# Fitting a nanobody to a thioredoxin surface

A protein surface that mixes nonpolar and charged groups poses two problems at once. A binder must cover the nonpolar parts with side chains of matching shape, while leaving the charges access to water or a polar partner. Here the surface belongs to thioredoxin from Silanimonas sp., and the binder is a 117-residue nanobody (VHH). All structures and changes in binding described here are computed, and none has been measured.

Target sequence: MGAIRHLDDRDLPAALAESRGPVLVDFHATWCGPCRSLAPSLDALASETGEQLAVIKVDIDQAPAAANAFGVRSVPTLVLLDGGSVRDVRVGLQSLAQLRSWVGCVLPPSAMARA

Starting nanobody: DVQLVESGGGVVQPGGSLRLSCVASGYTFTLLQMGWYRQAPGKEREKVAHILGGRGTNYADSAKGRFTISRDESKNTVYLQMNSLRPEDTAAYYCRAITLTGFVEYWGQGTLVTVSS

Predicted complex (target, then binder):
């Protein structure tokens, strides 16, 4: 089971720079209802993908530099990265089925295997 | 250590088009975001558009439908295609880039766009 990491401005840049495989970043906030609705789906996705997909949660109130760098204007915002490159961005609530399809379609199978 | 050089500004009549380019150089590494900002005389600098990676585009309301941002990651270049230009688009246009490592922000020197009859 893959663990979801909770990072802020102090540790997110290093984590992204050191990443060897695909990363999903969830930008969220404690005041965001849809973000709370998304959380169980992200937990399930992280469990299903294990070490093949790194899942990181970033609270925009604790990470203003990251929010600015990624251009986050609303929450939730989900960003898929692989090899230091942003592969896709989705804004708003996503179902688990949508998350599975999105990750599978955007990331090549070889990227998922490198983890 | 990243240098951003804009080009493509100039004087056009209302309804005209311009294409701005910004080339990033000086250090080989991944740029997380590139974008365009503008500042008209006496006004604060404002976002026009940004692109996250090669696909995550975002536009200010004033730019939607008229301007298109795009990026050629192989050339470290971002473009702004500006169509249906209006006098209120007159401003200095600045390229901005943010690195993935450390989220370091870089700005270009700007290129002037003047829309007048």
């Amino acid at each position: 089971m893959g663990a979801i990491r909770h990072l802020d401005d102090r540790d997110l840049p290093a984590a992204l720079a050191e990443s060897r495989g695909p990363v999903l970043v969830d930008f969220h906030a404690t005041w965001c209802g849809p973000c709370r609705s998304l959380a169980p789906s992200l937990d399930a996705l992280a469990s299903e993908t294990g070490e093949q997909l790194a899942v990181i949660k970033v609270d925009i109130d604790q990470a203003p530099a990251a929010a600015n760098a990624f251009g986050v204007r609303s929450v939730p915002t989900l960003v898929l990265l692989d090899g230091g490159s942003v592969r896709d961005v989705r804004v708003g609530l996503q179902s688990l089925a949508q998350l599975r399809s999105w990750v599978g379609c955007v990331l090549p199978p070889s990227a998922m295997a490198r983890a | 250590d990243v240098q951003l050089v804009e080009s493509g500004g100039g004087v056009v009549q209302p309804g005209g088009s311009l294409r701005l380019s910004c080339v990033a150089s000086g250090y080989t590494f991944t740029l997380l975001q590139m974008g365009w900002y503008r500042q008209a005389p006496g006004k604060e600098r404002e976002k026009v558009a940004h692109i996250l990676g090669g696909r995550g585009t975002n536009y200010a309301d004033s730019a939607k439908g008229r301007f298109t941002i795009s990026r050629d990651e192989s050339k470290n270049t971002v473009y702004l295609q500006m169509n249906s230009l209006r006098p209120e688009d007159t401003a200095a246009y600045y390229c901005r880039a943010i690195t993935l490592t450390g989220f370091v922000e870089y700005w270009g020197q700007g290129t002037l766009v003047t829309v007048s009859s």

Numbering is sequential along each chain and follows no antibody scheme. Mutations are always in the nanobody, and each candidate is compared with the template, the best design so far.

In the starting model, CDR1 residue L32 rests on target A69 and F70, and Q33 hydrogen-bonds to the backbone of target A69. In CDR2, H50 meets target G71, and L52 lies against target F70, V79 and V86. From CDR3, I98 touches target A69, L100 reaches target L16 and G84, and F103 covers the target's helical residues L12, P13, A65, A66, A69 and F70. Framework K47 sits near the like charge of target R73.

## G56R + F103W + E105T

G56R + F103W + E105T is predicted to be deleterious. In CDR2, R56 packs against target V89, which glycine only grazed. W103 covers the same patch as phenylalanine, and position 105 has no persistent contact either way. The larger indole may fit less well, but the contacts do not explain the loss. The starting design remains the template.

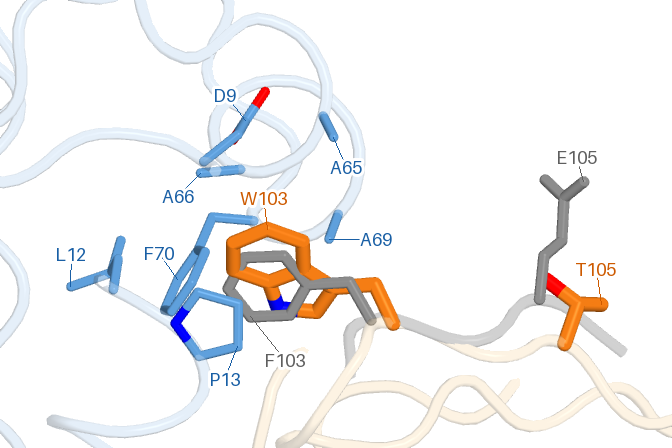
F103W and E105T near target L12, P13, A69 and F70, with old side chains gray, new ones orange and target residues blue. The close-ups each come from a single predicted structure, whose polar contacts are dashed; the discussion ignores those that don't recur across predictions.

## L32I + I98Q

L32I + I98Q is strongly disfavored by the calculation, which finds no reliable binding geometry. Both original residues touch target A69. Isoleucine moves a branch closer to the backbone, while glutamine brings an amide to a methyl group that cannot hydrogen-bond with it. Either could be responsible.

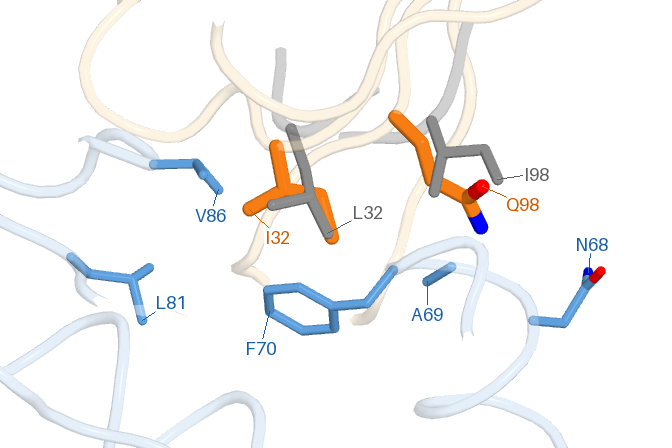
L32I and I98Q beside target N68, A69 and F70.

## R55Y + L100Y + F103H

R55Y + L100Y + F103H is predicted to destabilize the complex greatly, leaving its arrangement uncertain. R55 only brushes target R87, so the CDR3 changes are likelier causes. Tyrosine adds bulk against target L16, and histidine offers the helical patch a smaller, more polar ring.

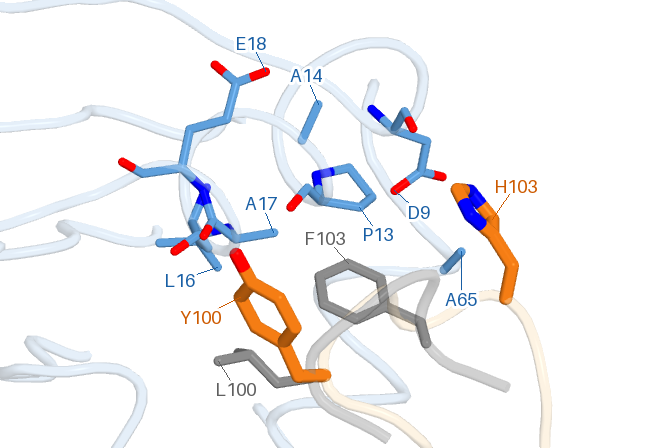
L100Y and F103H, overlaid on the template's pose, near target P13, L16 and A65.

## H50S + L52Y + G102V

H50S + L52Y + G102V is predicted to be highly deleterious, and no dependable pose emerges. Serine shortens the side chain covering target G71, tyrosine may crowd target F70 and V86, and valine restricts the CDR3 backbone near target P13. Their effects cannot be separated.

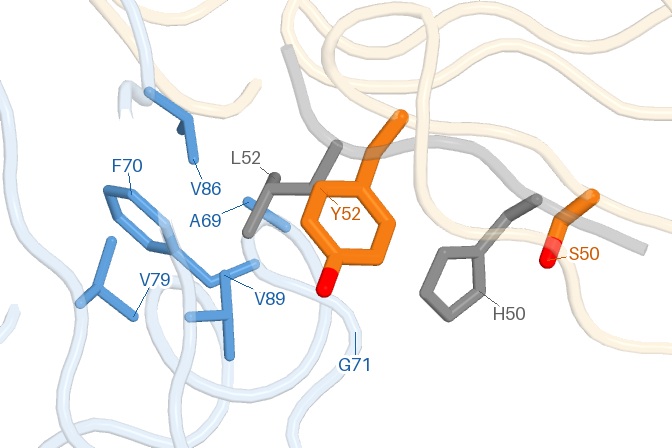
L52Y and H50S near target F70, G71, V79 and V86.

## F29G + T30S + V104L

F29G + T30S + V104L is predicted to be neutral. S30 hydrogen-bonds to target S85, whereas threonine only skimmed target G84, and nanobody N58 now packs on target R73. Positions 29 and 104 make no lasting target contact before or after. Added contacts need not bring a net gain, and the template stays.

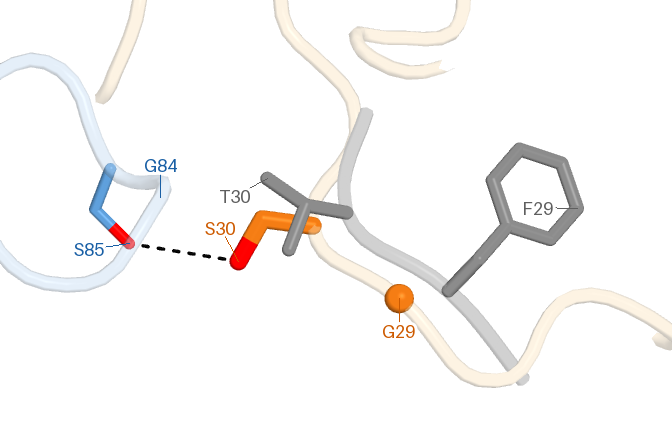
T30S and F29G, shown with target G84 and S85.

## L52Y + G54F + I98T

L52Y + G54F + I98T is heavily disfavored by the calculation and cannot be placed with confidence. Two aromatic rings enter CDR2 near target V86, where leucine and glycine need much less room. Threonine also offers target A69 less hydrocarbon than isoleucine does. Crowding and lost packing are both plausible.

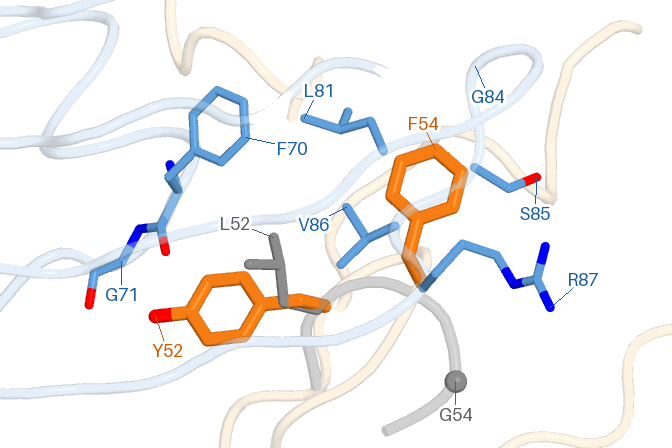
L52Y and G54F, superimposed on the template's pose, near target F70 and V86.

## L32K + L52I + F103V

L32K + L52I + F103V is predicted to be severely destabilizing, with no credible docking. All three original residues touch target F70. Lysine brings charge to that nonpolar surface, isoleucine changes the branching, and valine is probably too short to span the patch that F103 covers.

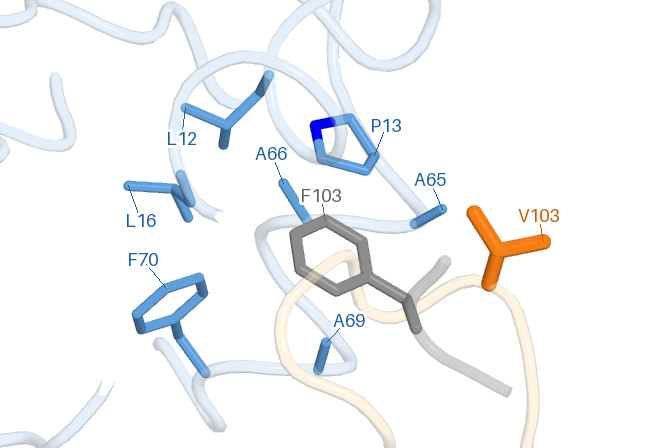
F103V, placed on the template's pose, facing target L12, P13, A66 and F70.

## G54S + G56S + N58Y

G54S + G56S + N58Y is predicted to stabilize the complex. S54, like glycine, hardly meets target V86, but S56 now packs on target V89. Y58 lies against target R73, which asparagine only grazed, and an aromatic ring suits arginine's flat, charged end. Nanobody K47 is also no longer close to that charge. This candidate becomes the template.

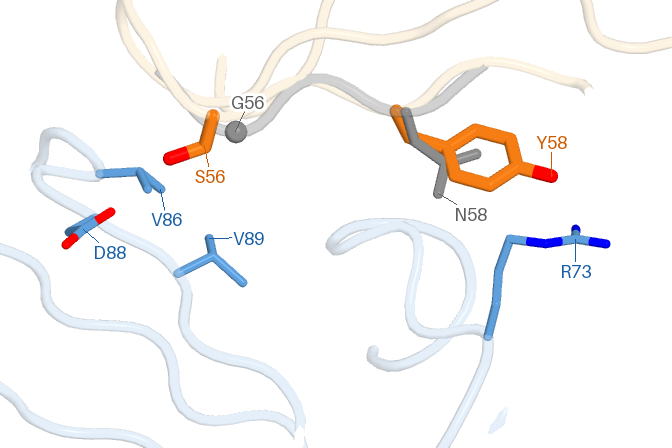
G56S and N58Y beside target R73 and V89.

## S56G + Y58N

S56G + Y58N is predicted to be deleterious. Packing on target V89 and R73 fades, and nanobody K47 again approaches target R73. Because S54 is still present, this partial reversal shows that the pair at 56 and 58 contributes, without dividing the credit between them. The template keeps S56 and Y58.

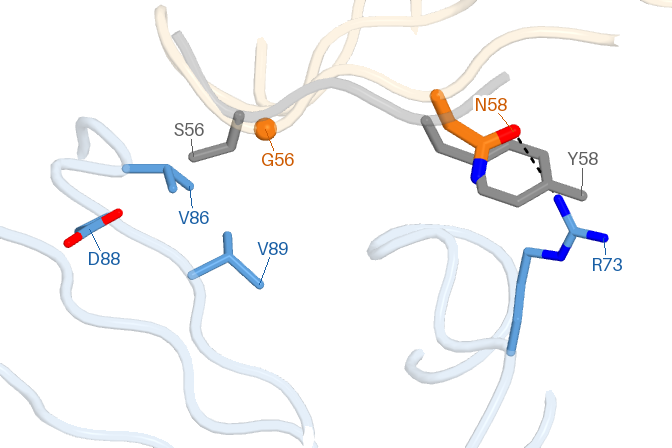
S56G and Y58N next to target R73 and V89.

## Y58V + L100Y

Y58V + L100Y is strongly disfavored by the calculation, and the binding mode becomes uncertain. Valine removes the ring from target R73, while tyrosine may overfill the space by target L16 and G84. Both candidates containing Y100 fare badly, though neither tests it alone.

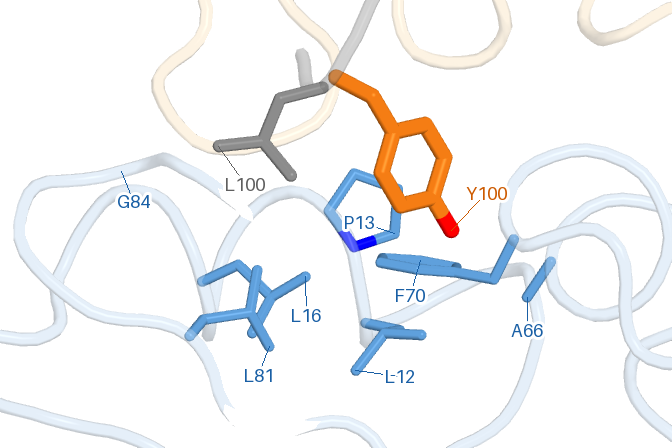
L100Y near target L16, F70 and G84.

## L52H + G53F

L52H + G53F is predicted to destabilize the complex severely, yielding no trustworthy geometry. Histidine puts polar nitrogens where leucine meets target F70 and V86. Neighboring G53 only skims target V86, but a phenylalanine there could clash or alter the CDR2 turn.

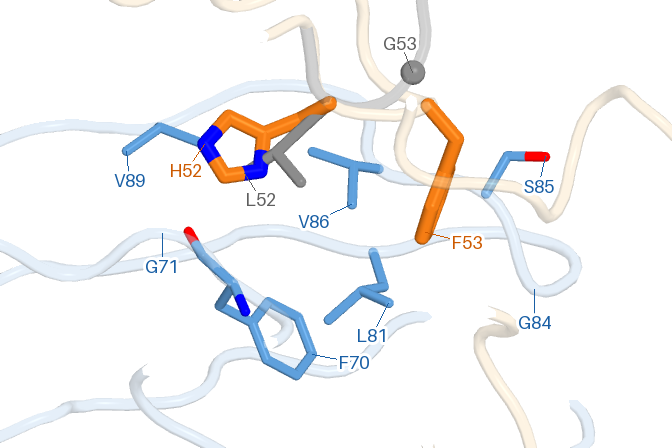
L52H and G53F, overlaid on the template's pose, near target F70 and V86.

## L32I + I98S

L32I + I98S is predicted to be highly deleterious, with no well-defined complex. Serine is probably too small and polar to replace isoleucine against target A69. As with I98Q, however, the accompanying L32I leaves the cause ambiguous.

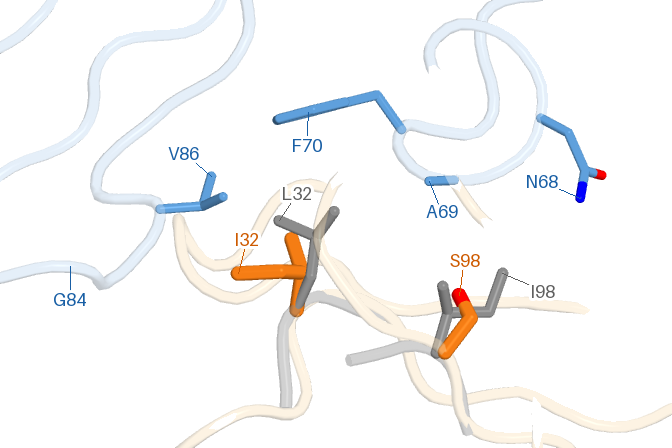
L32I and I98S, set on the template's pose, beside target A69 and F70.

## L52R + L100D + G102E

L52R + L100D + G102E is sharply disfavored by the calculation, which settles on no convincing pose. Charges replace the leucines facing target F70, V86 and L16, and another appears near target P13. Stripping water from a charged group is costly, and these nonpolar partners would offer little compensation.

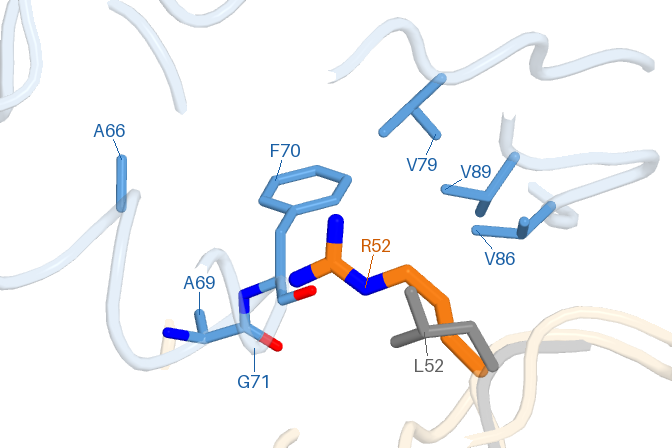
L52R, superimposed on the template's pose, near target F70, V79 and V86.

## L100E + F103V

L100E + F103V is predicted to be strongly destabilizing, and its docking is unresolved. In this template, both L100 and F103 touch target L16. Adding a carboxylate while removing the ring probably dismantles much of the nonpolar contact made by CDR3.

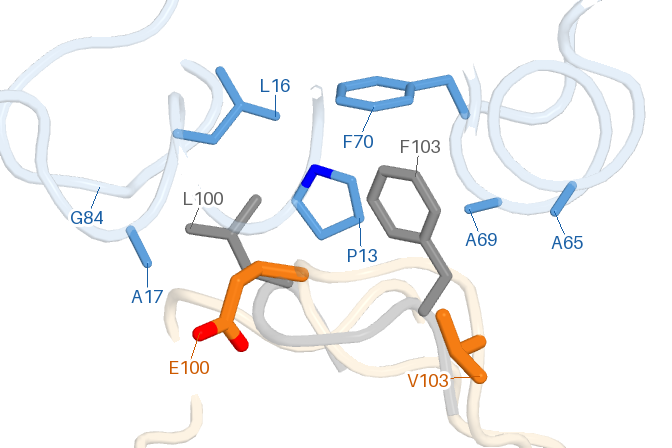
F103V and L100E, placed on the template's pose, near target P13, L16 and F70.

## Q33V + I98M + L100N

Q33V + I98M + L100N is predicted to be very deleterious, giving no reliable model of the complex. Valine cannot make glutamine's hydrogen bond to the backbone of target A69. Methionine is more flexible than isoleucine against that same residue, and asparagine presents a polar amide to target L16.

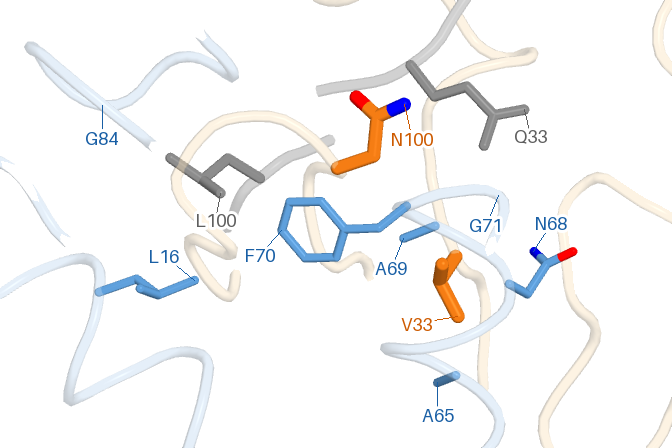
L100N and Q33V near target L16, A69 and G84.

## Y58V + G102D + F103I

Y58V + G102D + F103I is heavily disfavored by the calculation, with the nanobody's placement in doubt. Rings are lost from both target R73 and the helical patch, and aspartate arrives near target P13. Isoleucine is nonpolar, but may lack the broad face that phenylalanine provides.

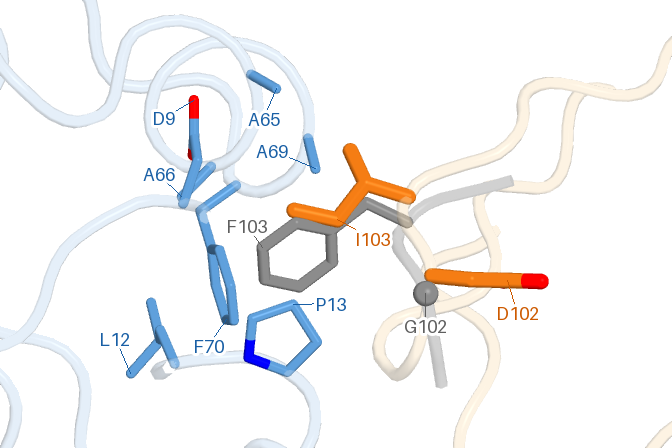
F103I and G102D near target D9, P13 and F70.

## L52T + I98V + L100M

L52T + I98V + L100M is predicted to destabilize the complex greatly, and no secure pose results. Threonine and valine shorten the side chains facing target F70 and A69, respectively, while methionine reshapes the contact with target L16. Even fairly conservative changes may add up to a poor fit.

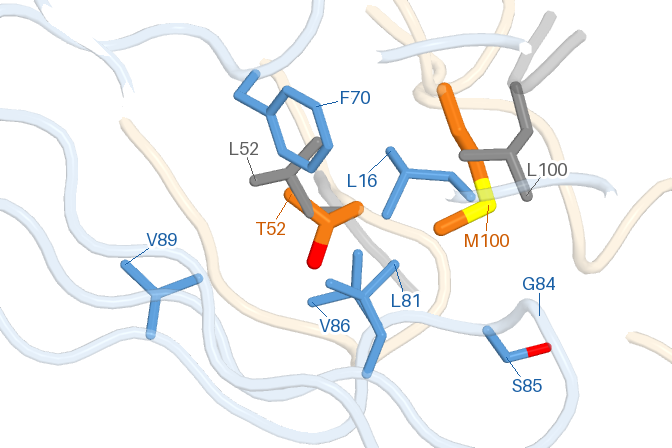
L100M and L52T, overlaid on the template's pose, near target L16, F70 and V86.

## S56N + T101D

S56N + T101D is predicted to be beneficial. N56 keeps serine's contact with target V89 and also reaches target D88, packing against it and forming a hydrogen bond. In CDR3, D101 loses threonine's faint contact with target A17. The amide-carboxylate pairing is a plausible source of the gain, but D101 could contribute indirectly. Both mutations enter the template.

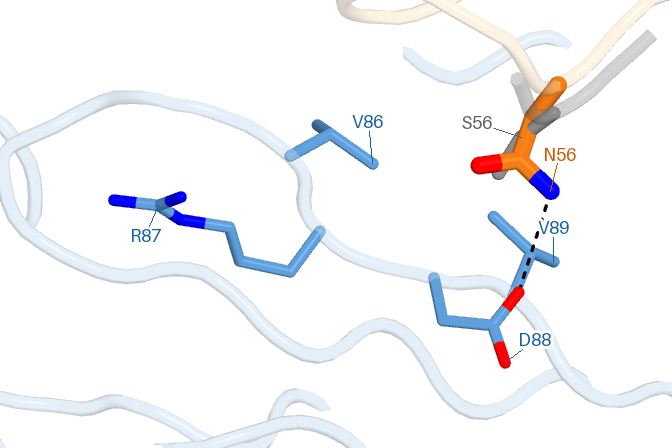
S56N beside target D88 and V89.

## L32I + N56S + R96Y

L32I + N56S + R96Y is favored by the calculation and becomes the template. I32 preserves the packing on target A69 and F70. S56 keeps target V89 but gives up target D88, so that hydrogen bond is dispensable here. Y96 makes no steady target contact, and nanobody E105 now hydrogen-bonds to target N68 in place of R96. The contacts do not single out a cause for the gain.

Since I32 is accommodated here, the polar replacements at 98 become the likelier explanation for the earlier L32I losses, although the templates differ.

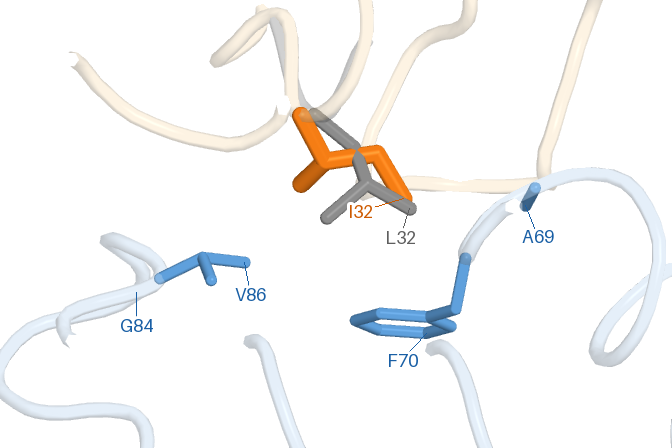
L32I against target A69 and F70.

## What this target asks of a binder

The best design carries L32I + G54S + G56S + N58Y + R96Y + T101D and is predicted to bind far better than the starting nanobody, with a confidently modelled interface.

Final nanobody: DVQLVESGGGVVQPGGSLRLSCVASGYTFTLIQMGWYRQAPGKEREKVAHILGSRSTYYADSAKGRFTISRDESKNTVYLQMNSLRPEDTAAYYCYAITLDGFVEYWGQGTLVTVSS

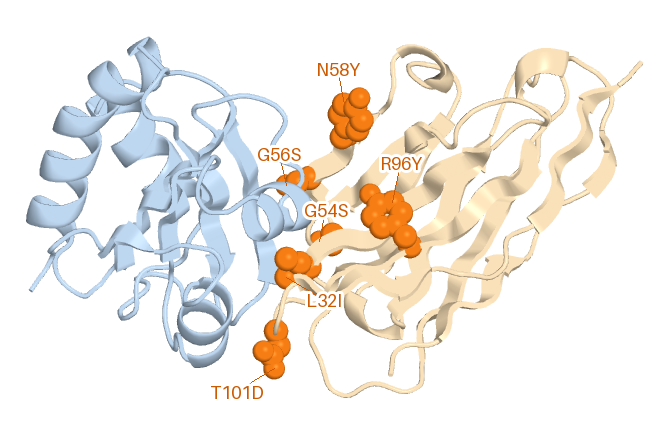
The final complex, with the target pale blue, the nanobody pale orange and side chains that differ from the start as orange spheres.

The predictions favor a closely fitted nonpolar core: F103 across the target's helical patch, L100 at target L16, L52 between target F70 and V86, I98 at target A69, and leucine or isoleucine at 32. H50 remains against target G71. Every candidate altering 52, 98, 100 or 103 is disfavored, although each carries several mutations, so the evidence for any one position is indirect.

The computed gains come mostly from changes around this core. Y58 packs on target R73 and, in the final model, also hydrogen-bonds to it. A small polar residue at 56, serine or asparagine, suits the strand at target V89. Q33 bonds to the backbone of target N68 and A69, and E105 also pairs with target N68. Nanobody K47 is again near target R73, so that like-charge approach appears tolerable.

The calculations argue against putting charged or polar groups in the core, shrinking or enlarging its side chains, and adding bulky rings at 53 or 54. They favor preserving the central packing and refining the polar rim.